The target is UPF0473 protein SP70585_0254 from Streptococcus pneumoniae: MSHDHNHDHEERELITLVDEQGNETLFEILLTIDGKEEFGKNYVLLVPVNAEEDEDGQVEIQAYSFIENEDGTEGELQPIPEDSEDEWNMIEEVFNSFMEE

The starting binder is an antibody Fv: VH: QVQLQQSGPRLVRPSQTLSLTCAISGDSVTNSGVSWSWIRQSPSRGLEWLGRTLRVVMWINDYAVSVKSRITVNPDTSRNQFTLQLNSVTPEDTALYYCARLPRRSHRQDDNNFDYWGQGTLVTVSS VL: QSALTQPASVSGSPGQSITISCTGTSSDDIGKNYVNWYQQHPDKAPKVLLYEDSKRPSGVSSRFSGSKSGNTASLTISGLQAEDQADYHCSSRGYNNKMVFGGGTKLTVL

Co-folded model of the target and the binder:
């Protein structure tokens, strides 16, 4: 999965993800989680640009994993297996705690 | 009593990495009730929040968009400190750098205040 | 440019009252976020003066008061004293919950 970061003085960090059908969706990066000790990888949380809240006031958040390249840059984003309960439970706990800030 | 003590070089050449350390006493870098920030100050831009690290189940890094491609804030639990690395510096990175503590507020999305600050380190980026 | 707008300087005579404004932008609207104020004397780190728009920490004089209306916060200093001569900074959460500061206001006591 490829992505492009805008490095200007704007307040937004945007990334475009391309699905298997070639459809592009623009996302905003919310936060990065350092999971190197616990899971051997890092994580990034994304929200789609123009995301709408559902009836409960919630917005769908997507998460991906990555491993840093040797030069310290972010590696390619990888999907997190749906059955990786420990990773998804951790991500939910971090997201909920961070939003309460 | 919480105290933040800064250290690091005061002169850095363009294209190199600026590295500063903030040592914590009276609190723990792992305290999940707070986050640990770097802030800089220059005549042209005033105070500028650069980013933070915090321990919430996992380590979280949260960086200002303007520096995100160049910044790393690392905790060091064994020495109870956190560091700033800013890569590829230019003379525009010349500033007075502070570390600061930001308490978290549960169930709120508003800022708390930066309640403890380091003494400041003036870093000059010049040939 | 800073995310929050403050006047660059303000001046007053001892005993007068002055007000320093802090205005958000369309992207960094401060109407729904608390504003904090910091006082900074020369060669010193900033220190908290007001938090949560108007609350004073222990040890801060009641001469300092804060308010917020719409997208503008105000710091009022009554009974100006020579030691009030300092820089004053507002801060809040900006877009995507990033912390932001105003450009700072230099207060001169004449």
């Amino acid at each position: 999965m490829s992505h492009d970061h805008n490095h200007d003085h704007e307040e937004r960090e945007l990334i475009t993800l391309v699905d298997e059908q070639g459809n592009e969706t623009l996302f905003e990066i919310l936060l990065t989680i350092d999971g190197k000790e616990e899971f051997g990888k890092n994580y990034v949380l994304l929200v789609p640009v123009n995301a709408e809240e559902d009836e409960d006031g919630q917005v769908e958040i997507q998460a991906y994993s990555f491993i840093e390249n040797e030069d310290g840059t972010e590696g390619e984003l990888q999907p997190i297996p749906e059955d990786s309960e420990d990773e998804w439970n951790m991500i939910e706990e971090v997201f909920n705690s961070f939003m309460e800030e | 009593q919480v105290q933040l003590q800064q250290s690091g070089p005061r002169l850095v050449r363009p294209s190199q990495t600026l590295s500063l350390t903030c040592a914590i006493s009276g609190d723990s870098v792992t305290n999940s009730g707070v986050s640990w920030s770097w802030i800089r100050q220059s005549p042209s831009r005033g105070l500028e929040w650069l980013g933070r690290t915090l321990r919430v189940v996992m380590w979280i890094n949260d960086y200002a968009v303007s520096v995100k491609s160049r910044i790393t804030v690392n905790p060091d639990t064994s020495r109870n400190q956190f560091t700033l690395q800013l890569n590829s510096v230019t003379p525009e990175d010349t500033a007075l750098y502070y570390c600061a503590r930001l308490p978290r507020r549960s169930h709120r999305q508003d800022d708390n205040n930066f309640d403890y600050w380091g003494q400041g380190t003036l870093v000059t980026v010049s040939s | 440019q800073s995310a929050l707008t403050q006047p660059a300087s303000v001046s007053g005579s001892p005993g007068q009252s002055i007000t320093i404004s802090c205005t958000g932008t369309s992207s960094d609207d401060i109407g729904k976020n608390y504003v904090n104020w910091y006082q900074q004397h020369p060669d010193k780190a900033p220190k908290v003066l007001l938090y949560e728009d108007s609350k004073r920490p222990s040890g801060v004089s009641s001469r300092f008061s804060g308010s917020k209306s719409g997208n503008t916060a105000s710091l009022t200093i009554s009974g100006l004293q020579a030691e009030d001569q300092a820089d004053y900074h507002c801060s809040s959460r900006g877009y995507n919950n990033k912390m932001v500061f105003g450009g700072g206001t230099k207060l001169t006591v004449l």

Binder residues are marked HC (heavy chain) or LC (light chain) and numbered sequentially along each chain; unmarked residues belong to the target. The site combines strand residues E28 to D34 with helical residues including E38, F39, M90, V94 and F98, a hydrophobic patch among acidic side chains. HC CDR2 lies across it, while HC R52 and HC R104 form salt bridges with E101. Every structure and outcome here is a computed prediction, not a laboratory measurement.

## Design 1

Problem: What do HC R52Y, HC M58N, HC R104N and HC Q109M do to the starting design, our first incumbent?

Solution: The modelled interface deteriorates sharply, and no reliable pose emerges. Removing the arginines that pair with E101 and putting a polar amide against I33, F39 and M90 could both be costly, but their effects cannot be separated.

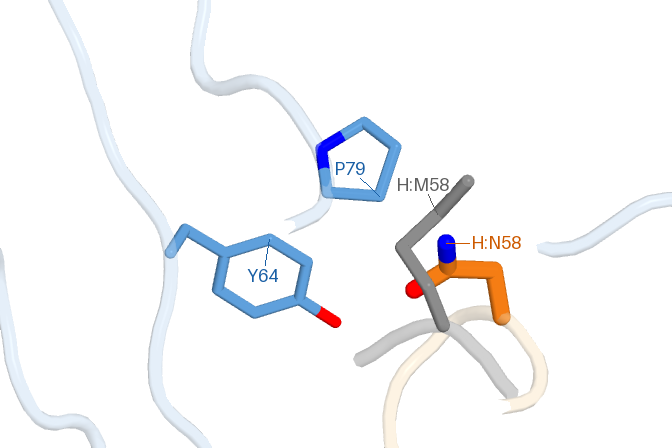
HC M58N near target Y64 and P79, with the old binder overlaid on the new pose (old side chain gray, new orange, target residues blue). These views use one predicted model apiece and draw its polar contacts as dashes; a bond that most other predictions lack is treated as absent in the text.

## Design 2

Problem: How do HC S106H and LC D28R fare?

Solution: Predicted affinity is about the same, so the incumbent stays. LC R28 rests against E11, replacing a like-charge pairing, and HC H106 only grazes E100. Relieving that repulsion apparently counts for little.

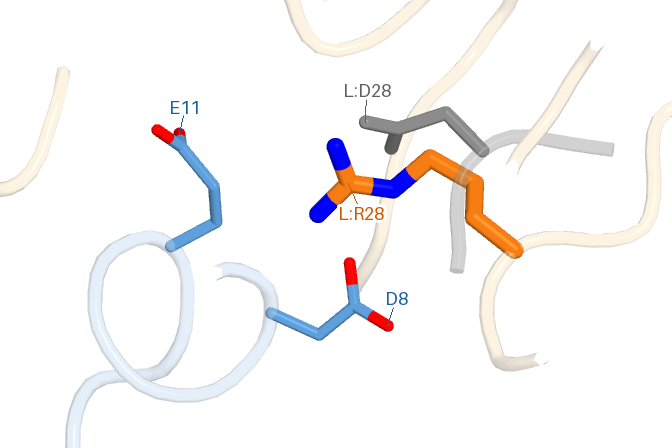
LC D28R with target D8 and E11.

## Design 3

Problem: What about HC Q109D with LC D28N?

Solution: The pair is predicted to be harmless, but is not kept. HC D109 loses the glutamine's hydrogen bond to the M99 backbone, and LC N28 hardly reaches E11. That bond seems dispensable, though a new one from LC S27 to H9 may compensate.

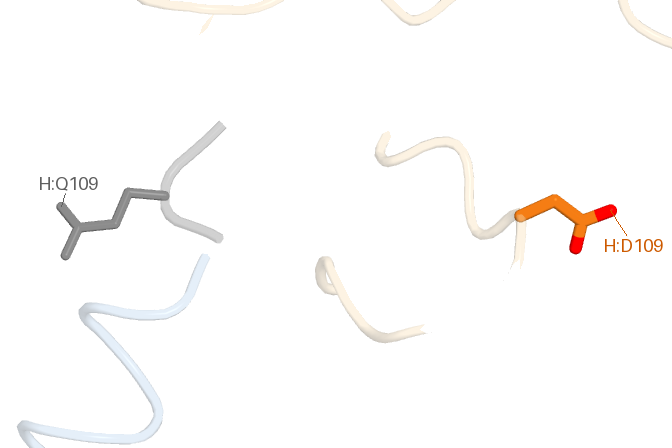
HC Q109D, with the old binder overlaid on the new pose and no target residue near enough to draw.

## Design 4

Problem: What follows from HC M58R and HC D110Y?

Solution: Predicted affinity is lower, and the pose changes. HC M58 sits among I33, F39, M90 and V94, whereas the arginine lies against A51; HC Y110 meets I80, E82 and W88. The hydrophobic patch may reject a charge, although the tyrosine could also drive the move.

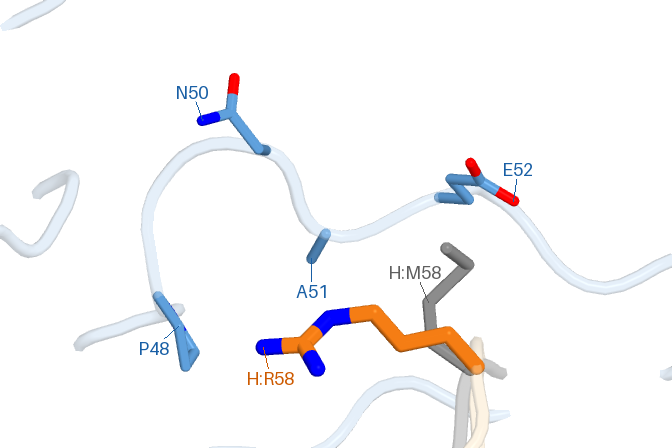
HC M58R near target P48, N50, A51 and E52, with the old binder overlaid on the new pose.

## Design 5

Problem: What does HC R55Y do alone?

Solution: The predicted effect is negative. The salt bridge to E38 disappears, and tyrosine finds no lasting partner. A positive charge probably suits this acidic neighborhood better than a neutral ring.

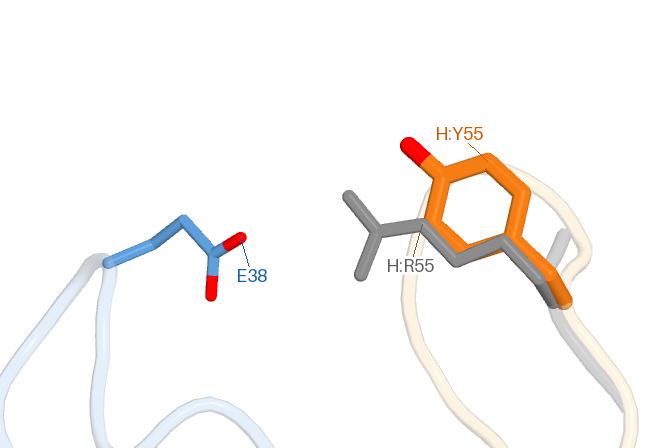
HC R55Y with target E38.

## Design 6

Problem: How does the incumbent respond to HC M58A and HC Q109E?

Solution: The modelled interface deteriorates, leaving the pose uncertain. Since design 3 tolerates an acid at HC 109, suspicion falls on alanine, which is too short to fill the methionine's place between I33, F39 and M90.

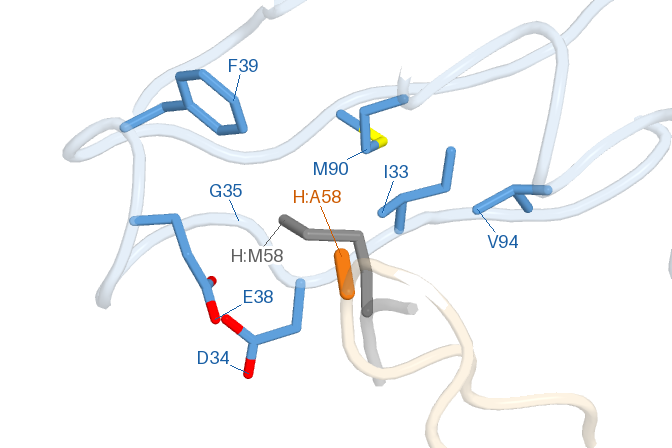
HC M58A with target residues including I33, F39, M90 and V94.

## Design 7

Problem: What happens with HC V56I and LC N97R?

Solution: Predicted affinity is higher, and this becomes the incumbent. Where valine only brushes the helix, the larger HC I56 packs against V94 and F98. LC N97 has no stable partner, but LC R97 reaches F98 and M99 and hydrogen-bonds to the M99 backbone. LC R93 also gains a salt bridge to E101. Extra reach plausibly helps, though neither mutation is tested alone.

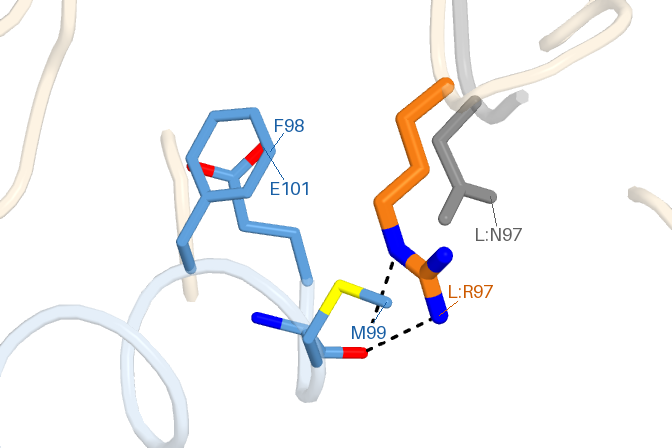
LC N97R with target F98, M99 and E101.

## Design 8

Problem: Where do HC R55K and HC R105H lead?

Solution: The predicted effect is neutral, and the incumbent stands. HC 105 skims E100 either way. HC K55 loses the E38 salt bridge without evident cost, so the contrast with tyrosine suggests that charge matters more than that particular pairing.

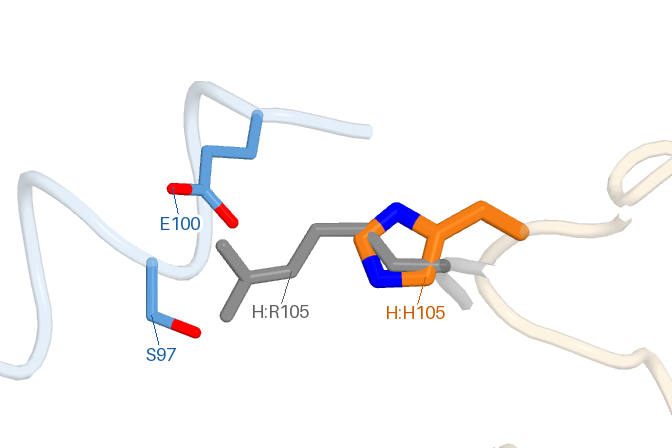
HC R105H with target S97 and E100.

## Design 9

Problem: What if HC R55Y accompanies the reversion HC I56V?

Solution: The combination is predicted to be harmful. HC Y55 again leaves E38 behind, and HC V56 touches S97 instead of V94 and F98. Given design 5, tyrosine alone could explain the decline.

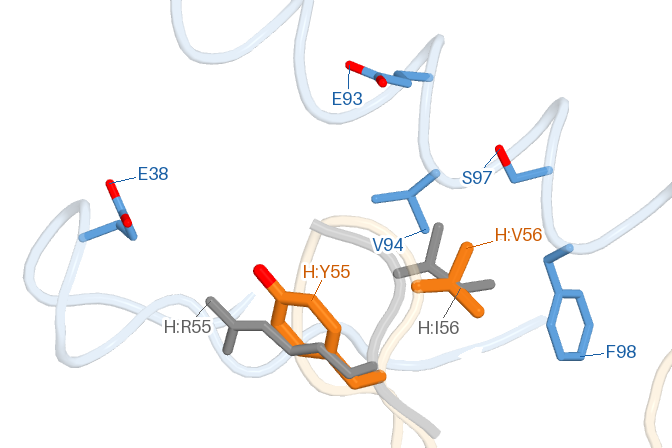
HC I56V and HC R55Y with target E38, E93, V94, S97 and F98.

## Design 10

Problem: What comes of HC L54R, HC R55H, HC D110Y and LC R97I?

Solution: Predicted affinity is far lower, and the binder cannot be placed with confidence. Histidine largely gives up the charge beside E38, and isoleucine lacks arginine's reach toward F98 and M99. Either may contribute, as may the other mutations.

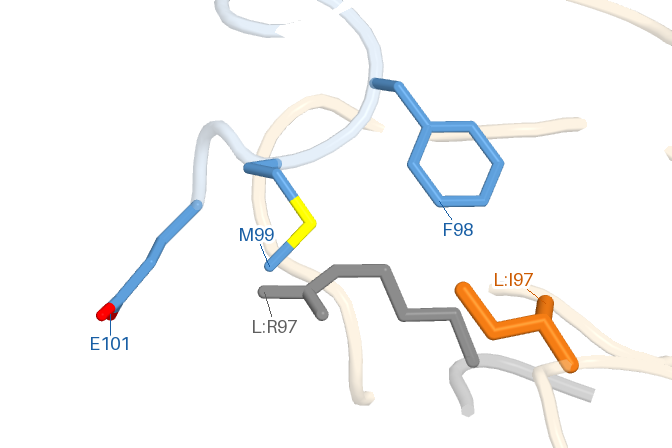
LC R97I with target F98, M99 and E101.

## Design 11

Problem: What does LC N96L do by itself?

Solution: The modelled interface improves, giving a new incumbent. Asparagine only skirts E28 to L30, while leucine settles against E28 and V47, probably a better match for the nonpolar valine. The pose shifts: HC N61 pairs backbone to backbone with T32, and LC K98 hydrogen-bonds to the L30 backbone. The gain comes despite lost salt bridges from HC R55 to E38 and HC K68 to E13.

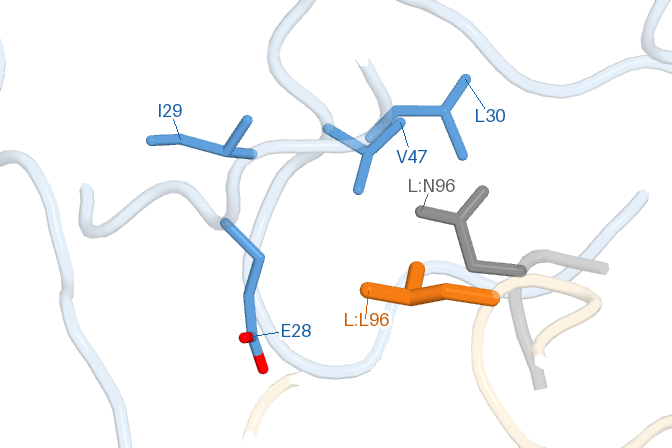
LC N96L with target E28, I29, L30 and V47, the old binder overlaid on the new pose.

## Design 12

Problem: How do HC I60L and HC S106K compare with the incumbent?

Solution: Predicted affinity is essentially unchanged, and neither is kept. HC L60 preserves isoleucine's contacts with L31, I33 and V94. HC K106 adds a salt bridge to E100, perhaps too exposed to water to matter.

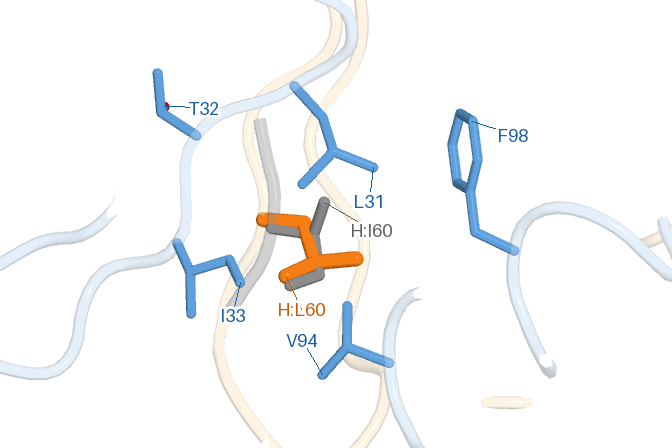
HC I60L with target L31, T32, I33, V94 and F98.

## Design 13

Problem: What is the effect of HC M58I, HC Q109D, HC D111G and LC Y95R?

Solution: The set is predicted to be slightly helpful and is carried forward whole. HC I58 keeps methionine's hydrophobic neighbors and adds D34. LC R95 replaces tyrosine's hydrogen bond to E28 with a salt bridge, but approaches the like-charged R12. HC 109 and HC 111 stay out of steady contact, while HC R55 regains E38. No single mutation can claim the gain.

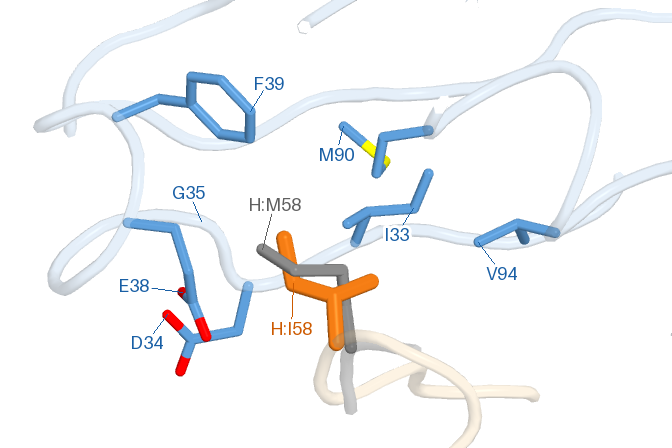
HC M58I with target residues including I33, D34, F39 and M90.

## Design 14

Problem: What results from HC R55Y, HC W59V, HC N61T and LC K98L?

Solution: The predicted effect is strongly negative, with no dependable pose. In the incumbent these positions bond to E38 and to the backbones of D34, T32 and L30, respectively. Beyond the lost positive charges, new side chains might distort the loop's backbone pairing, though this remains conjecture.

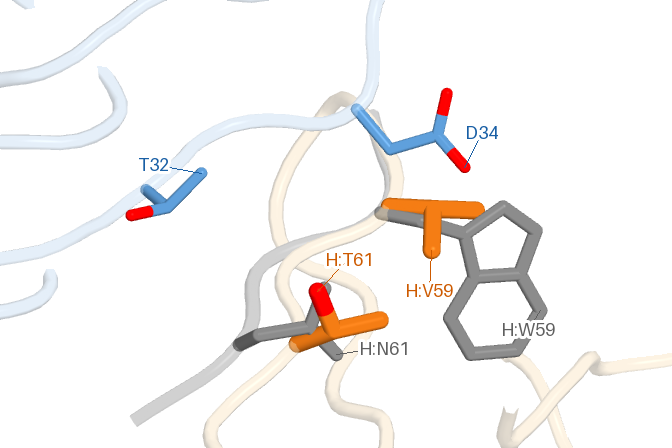
HC W59V and HC N61T with target T32 and D34.

## The resulting binder

Design 13 is the best overall, with a confidently modelled interface and predicted affinity far higher than at the start. It carries HC V56I, HC M58I, HC Q109D, HC D111G, LC Y95R, LC N96L and LC N97R.

Its sequence is: VH: QVQLQQSGPRLVRPSQTLSLTCAISGDSVTNSGVSWSWIRQSPSRGLEWLGRTLRIVIWINDYAVSVKSRITVNPDTSRNQFTLQLNSVTPEDTALYYCARLPRRSHRDDGNNFDYWGQGTLVTVSS VL: QSALTQPASVSGSPGQSITISCTGTSSDDIGKNYVNWYQQHPDKAPKVLLYEDSKRPSGVSSRFSGSKSGNTASLTISGLQAEDQADYHCSSRGRLRKMVFGGGTKLTVL

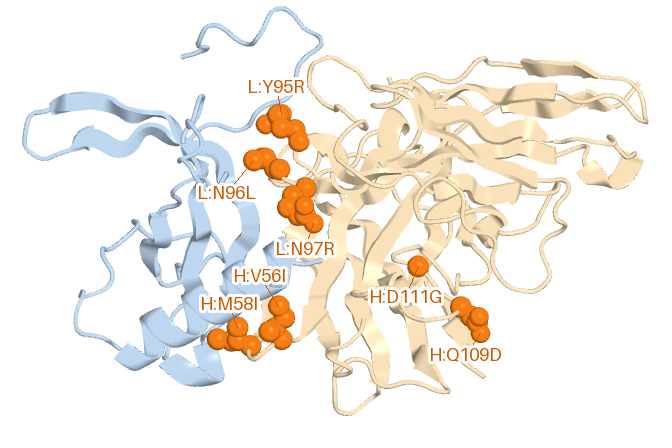
The final complex, with the target pale blue, the binder pale orange and side chains that differ from the start as orange spheres.

The predictions favor a nonpolar core: isoleucine at HC 56 against the helix, methionine or isoleucine at HC 58, isoleucine or leucine at HC 60, and leucine at LC 96 against V47. Alongside it, HC W59, HC N61 and LC K98 hydrogen-bond to the target strand's backbone.

Around that core they favor positive side chains: arginine or lysine at HC 55, arginines facing E101 at HC 52, HC 104 and LC 93, and arginine at LC 97 reaching F98 and M99. Extra positive charge near E11 or E100 brings no clear predicted benefit. They disfavor tyrosine at HC 55 and, on the evidence of combined mutations, stripping away those arginines or placing a small, polar or charged residue at HC 58.